The starting design was a 72-residue helical minibinder that lay against its target, a DUF5666 domain-containing protein from Burkholderiales, mainly through its third helix. All poses and binding effects described here come from structure-based prediction, and none was measured.

Target: MFLTLSSSLSSTVLPRMASALALVGGLLLAGSASAADPSVHIRGEVVAVRDHQLDIKGRNGAVTTVQLPDGYQVMDVSKTSLAAVSENSYLGIAAAPAAGGKVRALGVMVFPEGARGLNEGHFPWDIAKRSTMTNATVAKLVKKGGTSELEMRFGDKTQSVLVDNATVFGQFVPGQPSLVVTGAKVMVIGQPNEGAPATARIVLVGRDGFIPPI

Starting binder: DDDIDIEDLLEEFKSGKKKFDIKSYKKLLRAMKKLFKKQGRKFNIKFNFKPPTNKQELFFFYLYVLLELKKQ

Binder Phe60, Leu63 and Leu67 rested on a hydrophobic surface around target Phe172, while binder Glu57 formed a salt bridge with target Arg201. The first two helices leaned on the target's N-terminal stretch, including Met17 and Val24.

## Candidate 1

With K50L, N54G, L63F and Y64F, the binder scored far below the start. No reliable pose emerged. Binder Leu63 had fitted among target Met75, Phe111, Pro112 and Phe172, where a ring might be too bulky, but the other replacements could also have been responsible.

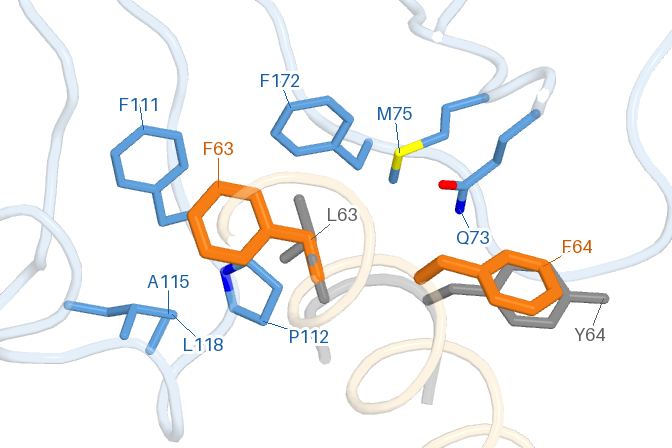
L63F and Y64F near target Met75, Pro112 and Phe172, with old side chains gray, new ones orange and target residues blue. Only one of the repeated predictions is pictured each time, with dashes for its possible hydrogen bonds; the discussion ignores those that don't recur across predictions.

## Candidate 2

E57P, Y62W, L66F and L67I were together computed to be highly unfavorable. The model could not place this binder confidently. Proline removed the charge that paired with target Arg201 and may have distorted helix 3, while the larger rings at binder positions 62 and 66 risked crowding.

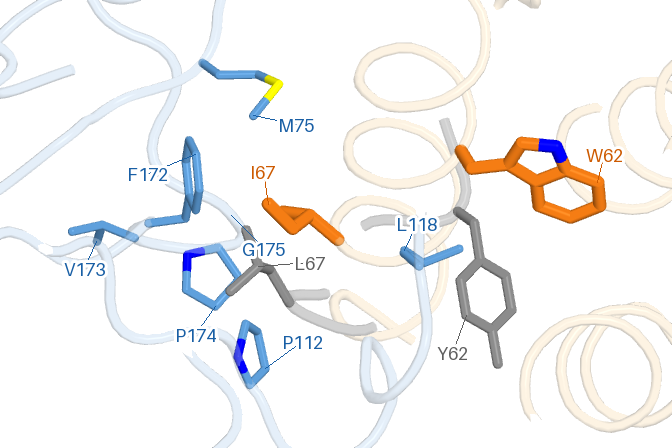
L67I and Y62W near target Pro112, Leu118 and Phe172.

## Candidate 3

F13L, Q56E, L63I and L66I scored above the start, making this the best design so far. In a shifted pose, binder Glu56 hydrogen-bonded to target His41 and touched Ile189, whereas the glutamine had bonded to target Ser39. The isoleucines retained hydrophobic contact with target Pro112, the binder's loop gained backbone hydrogen bonds to target Arg201, and binder Leu13 made no lasting contact. All four replacements were carried forward, their individual contributions unknown.

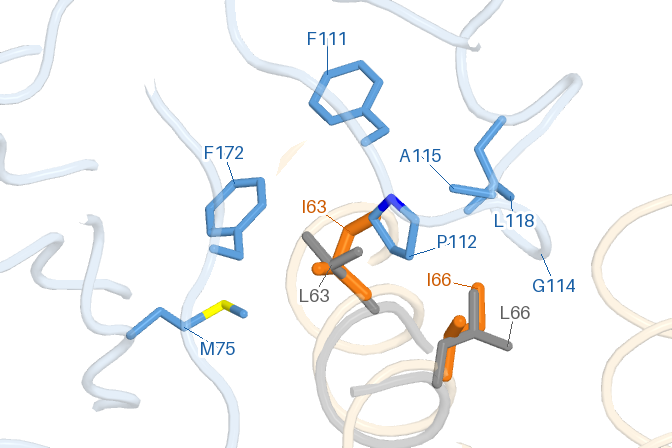
L63I and L66I near target Met75, Pro112 and Ala115.

## Candidate 4

The pair E57R and I63V was expected to reduce affinity relative to candidate 3. Binder Arg57 still lay against target Arg201, but like charges now stood in place of the salt bridge. The shorter binder Val63 no longer reached target Met75.

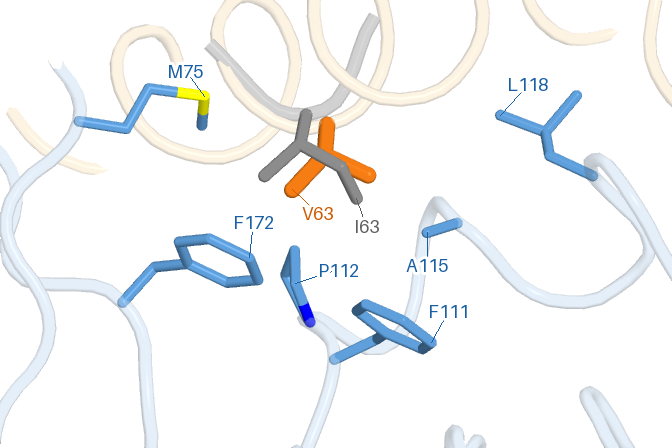
I63V near target Met75, Pro112 and Phe172.

## Candidate 5

K50Q with L67F scored below the best design so far. Binder Phe67 extended its reach to target Met75 and Val173, but the pose moved and binder position 50 lost its backbone hydrogen bonds to target Gly71 and Arg201. The broader hydrophobic contact apparently did not compensate.

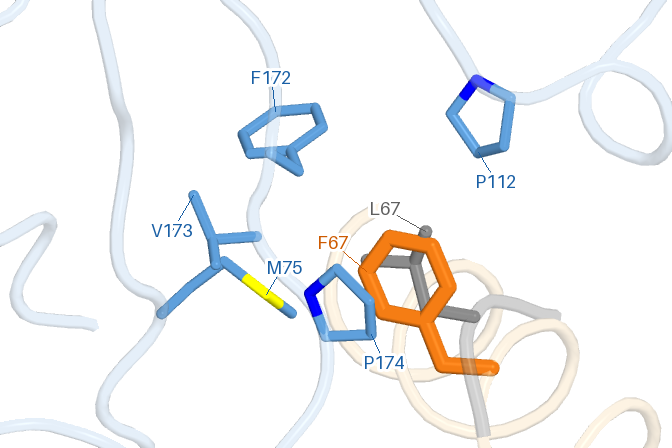
L67F near target Met75, Phe172 and Pro174.

## Candidate 6

Combining F49L, F59N, F60V and Y64T was computed to be unfavorable. Binder Val60 missed target Phe172, Ile189 and Leu204, all reached by the phenylalanine, and binder Asn59 kept only target Leu118. Binder Leu49 let go of target Gln73. The smaller side chains probably left the shifted interface underfilled.

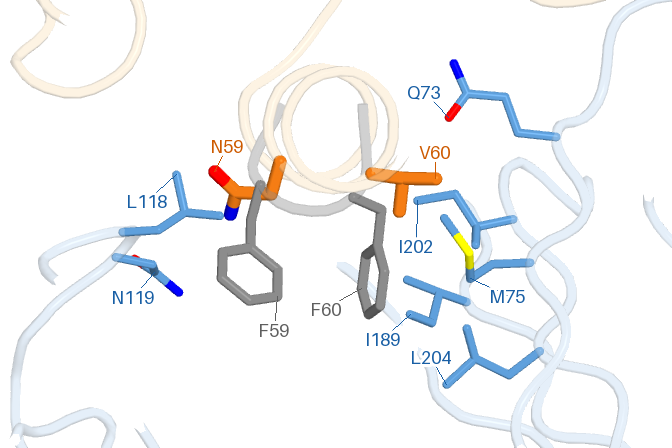
F60V and F59N near target Met75, Leu118 and Ile202.

## Candidate 7

F47Y and E68D together scored below candidate 3. The pose shifted, and binder Asp68, a carbon shorter than glutamate, lacked the hydrogen bond to the backbone of target Gly175. Neither ring at binder position 47 touched the target consistently, so contacts did not reveal its role.

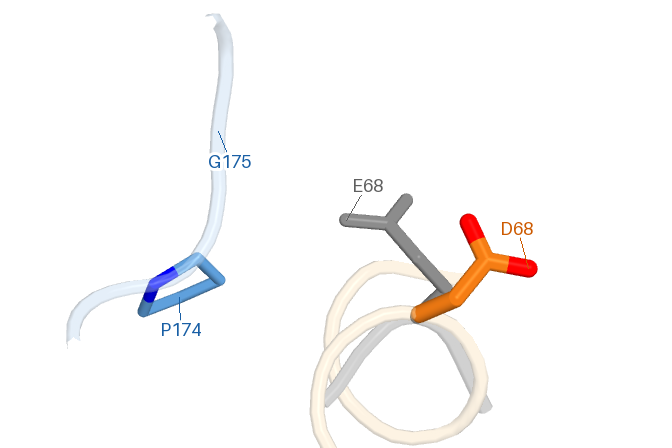
E68D near target Pro174 and Gly175.

## Candidate 8

Y64V plus Q72D left predicted affinity essentially unchanged, and candidate 3 was retained. Binder Val64 settled against target Gln73 and Met75, which the tyrosine had only grazed, while binder position 72 lost touch with target Pro174. Gains and losses may have cancelled.

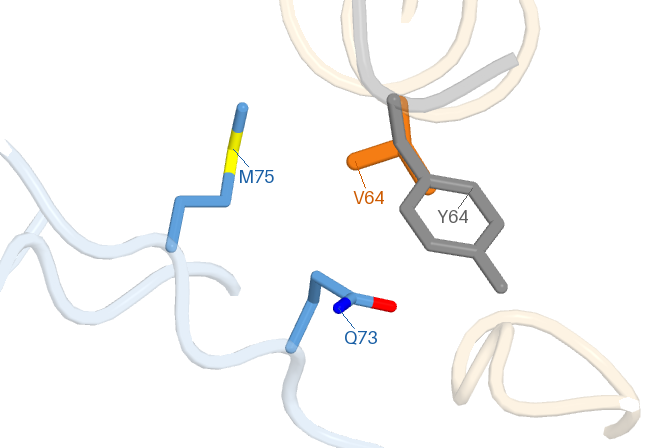
Y64V near target Gln73 and Met75.

## Candidate 9

The replacements K14L, F59Q, E68D and Q72N were expected to reduce affinity. As the pose moved, binder Gln59 hydrogen-bonded to target Asn119 but gave up the aromatic contact with target Phe111. Binder positions 14 and 68 lost hydrogen bonds to the target backbone, and position 72 left target Pro174.

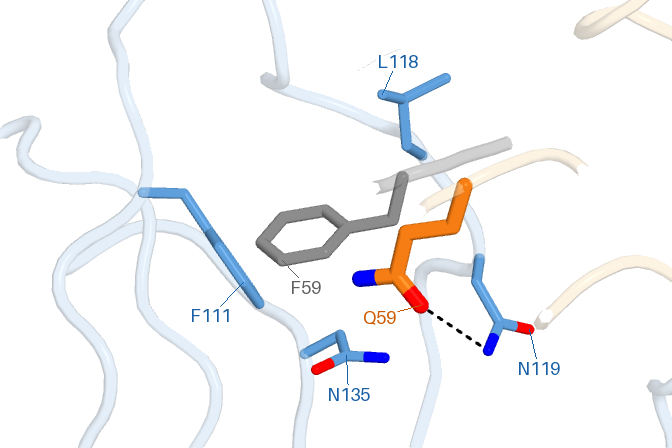
F59Q near target Phe111, Leu118 and Asn119.

## Candidate 10

A candidate carrying E57Q and F60W scored below the best design so far. It docked differently, with binder Trp60 toward target Pro112 and Leu118, away from Ile189, Ile202 and Leu204. The indole may have been too large for the original pocket. Neutral binder Gln57 no longer engaged target Arg201.

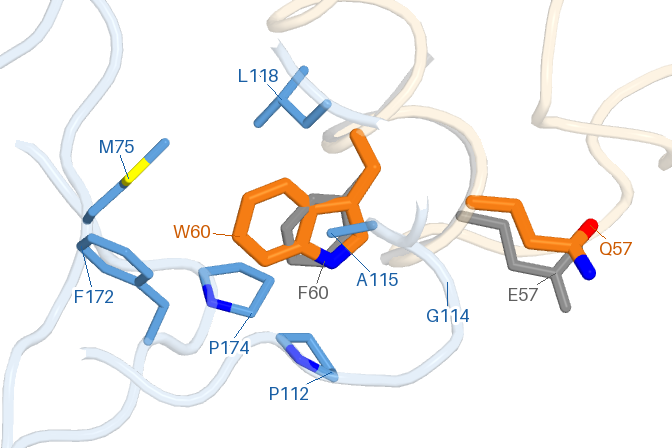
F60W and E57Q, with the old binder laid onto the new pose, near target Pro112, Leu118 and Phe172.

## Candidate 11

F49H, E56D, E57L and I63L were computed to be strongly unfavorable. With no dependable pose, the cause remained uncertain. Binder Leu57 could not form the salt bridge, and binder Asp56 may have fallen short of target His41.

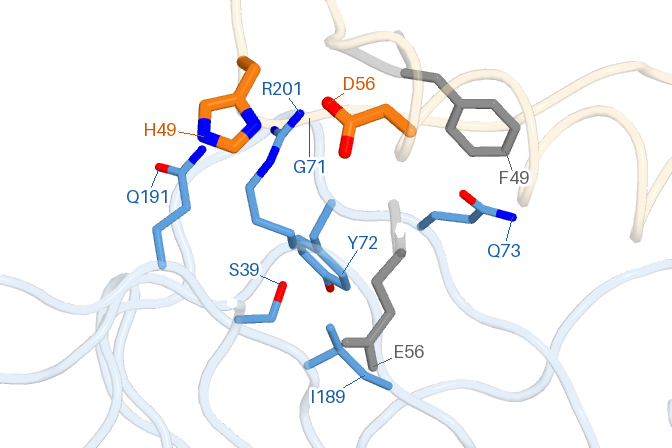
E56D and F49H, laid onto the earlier design's pose, near target Ser39, Gln73 and Ile189.

## Candidate 12

Introducing P51E, E56Q, F60N and I66V was expected to reduce affinity sharply. The binder's placement was unresolved. Small, polar Asn60 seemed a poor substitute for the ring that had spanned target Met75, Phe172 and Ile202, though its effect was not isolated.

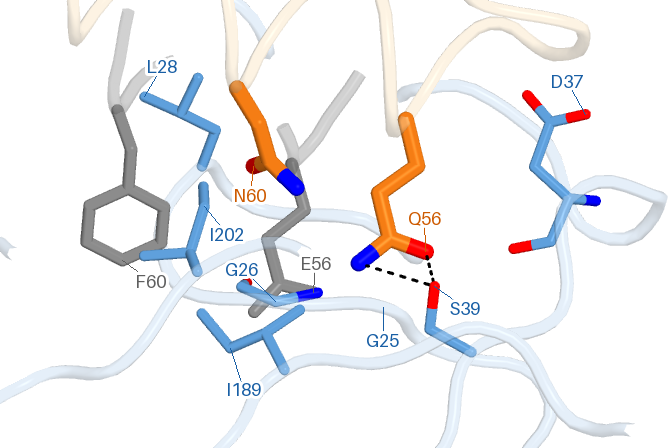
F60N and E56Q near target Ser39, Ile189 and Ile202.

## Candidate 13

I63A with L67E scored far below candidate 3. No convincing complex was predicted. Both original side chains had covered target Pro112 and Phe172, where alanine would probably leave a gap and glutamate would bring charge onto a nonpolar surface.

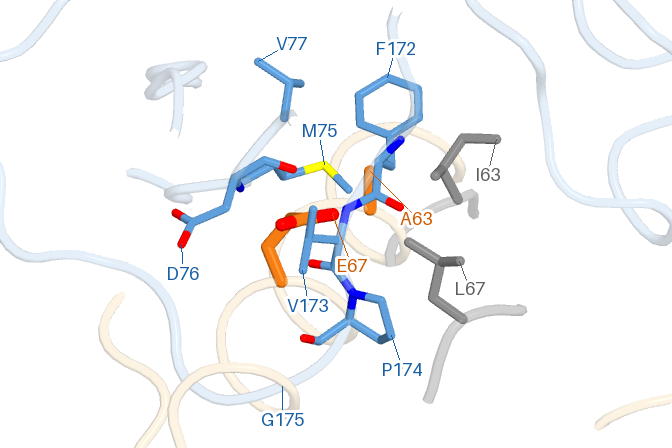
I63A and L67E, laid onto the earlier design's pose, near target Met75, Phe172 and Pro174.

## Candidate 14

Pairing I63E with K70Q was computed to be very unfavorable. The pose was again uncertain. Binder Lys70 had only brushed target Glu113, so the likelier cause was the cost of burying binder Glu63 among target Met75, Pro112 and Phe172.

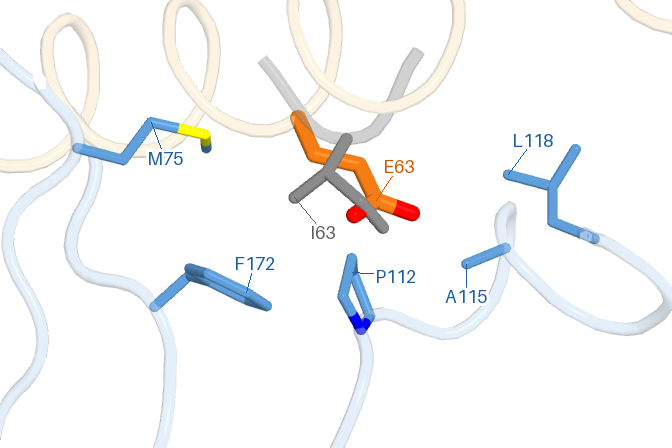
I63E, laid onto the earlier design's pose, near target Met75, Pro112 and Phe172.

## Candidate 15

E56H and F60V scored far below the best design so far. Binder His56 touched target Ile189 but lacked the hydrogen bond to target His41. Binder Val60 again reached only target Met75 and Ile202, and the displaced binder loop lost its hydrogen bonds to target Gln191 and Arg201.

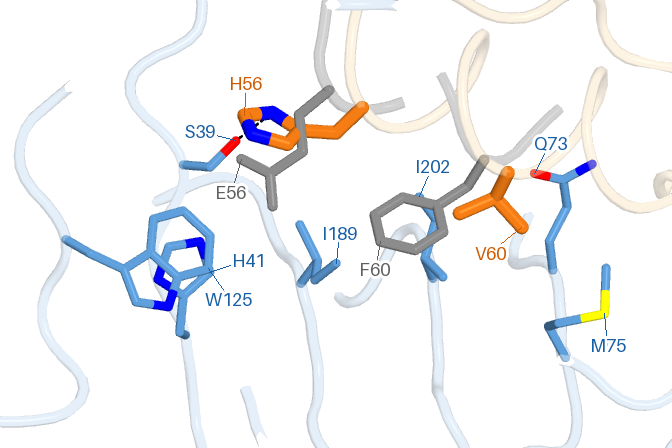
F60V and E56H near target His41, Met75, Ile189 and Ile202.

## Candidate 16

For T53V with F60K, affinity was expected to fall steeply. No trustworthy pose was found. Binder Val53 lacked the hydroxyl for bonding to target Gln191, and binder Lys60 would put a charge into the hydrophobic pocket, probably the greater cost.

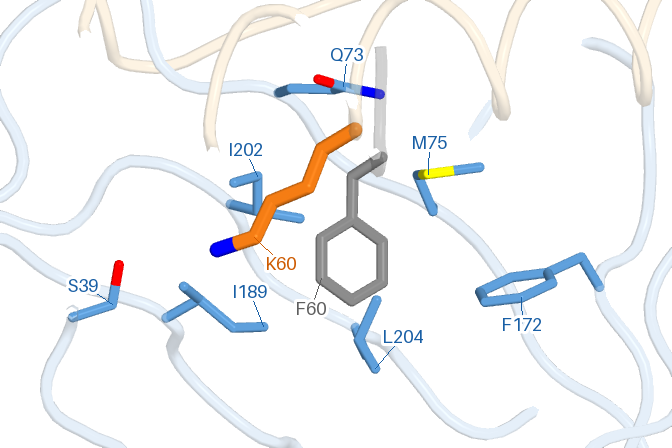
F60K, laid onto the earlier design's pose, near target Phe172, Ile189 and Ile202.

## Candidate 17

T53Q and L58Y were expected to enhance affinity over candidate 3, and both were kept. Their own contacts did not explain this: binder Gln53 gave up the threonine's bond to target Gln191 and only skimmed Arg201, while binder Tyr58 had no persistent partner. The benefit may have been indirect, since binder Glu57 now bonded to target Gln191, binder Lys14 bonded to the backbone of target Arg116, and binder Ile63 reached target Leu118.

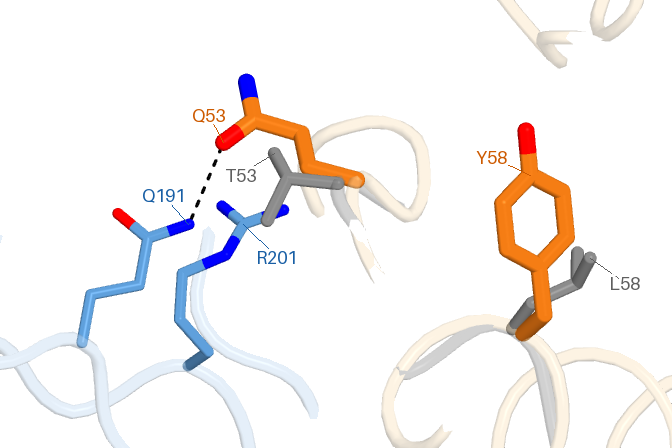
T53Q and L58Y near target Gln191 and Arg201.

## What the predictions favored

Candidate 17 was the best overall, scoring far above the start with a confidently modelled interface. It carried F13L, T53Q, Q56E, L58Y, L63I and L66I.

Final binder: DDDIDIEDLLEELKSGKKKFDIKSYKKLLRAMKKLFKKQGRKFNIKFNFKPPQNKEEYFFFYIYVILELKKQ

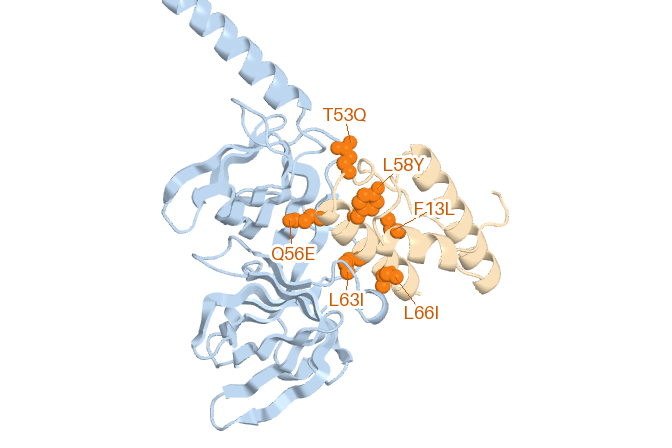
The final complex, with the target pale blue, the binder pale orange and side chains that differ from the start as orange spheres.

Because replacements always came in groups, the preferences at individual positions remain inferences. The predictions favored a hydrophobic face on helix 3, centered on binder Phe60 in the pocket of target Met75, Phe172, Ile189, Ile202 and Leu204. Beside it, they favored medium aliphatic side chains, binder Ile63, Ile66 and Leu67, around target Pro112, and a ring at binder position 59 against target Phe111 and Leu118.

At the polar edge, they favored binder Glu56 facing target His41 and binder Glu57 facing target Arg201 and Gln191, with the preceding loop's backbone bonded to target Gly71 and Arg201. Binder positions 64 and 72 appeared more tolerant.

The predictions disfavored every candidate that replaced binder Phe59, Phe60, Leu67 or Glu57. The main things to avoid were charge at binder positions 60, 63 or 67, side chains too small or too bulky for that hydrophobic surface, and loss of the acid opposite target Arg201.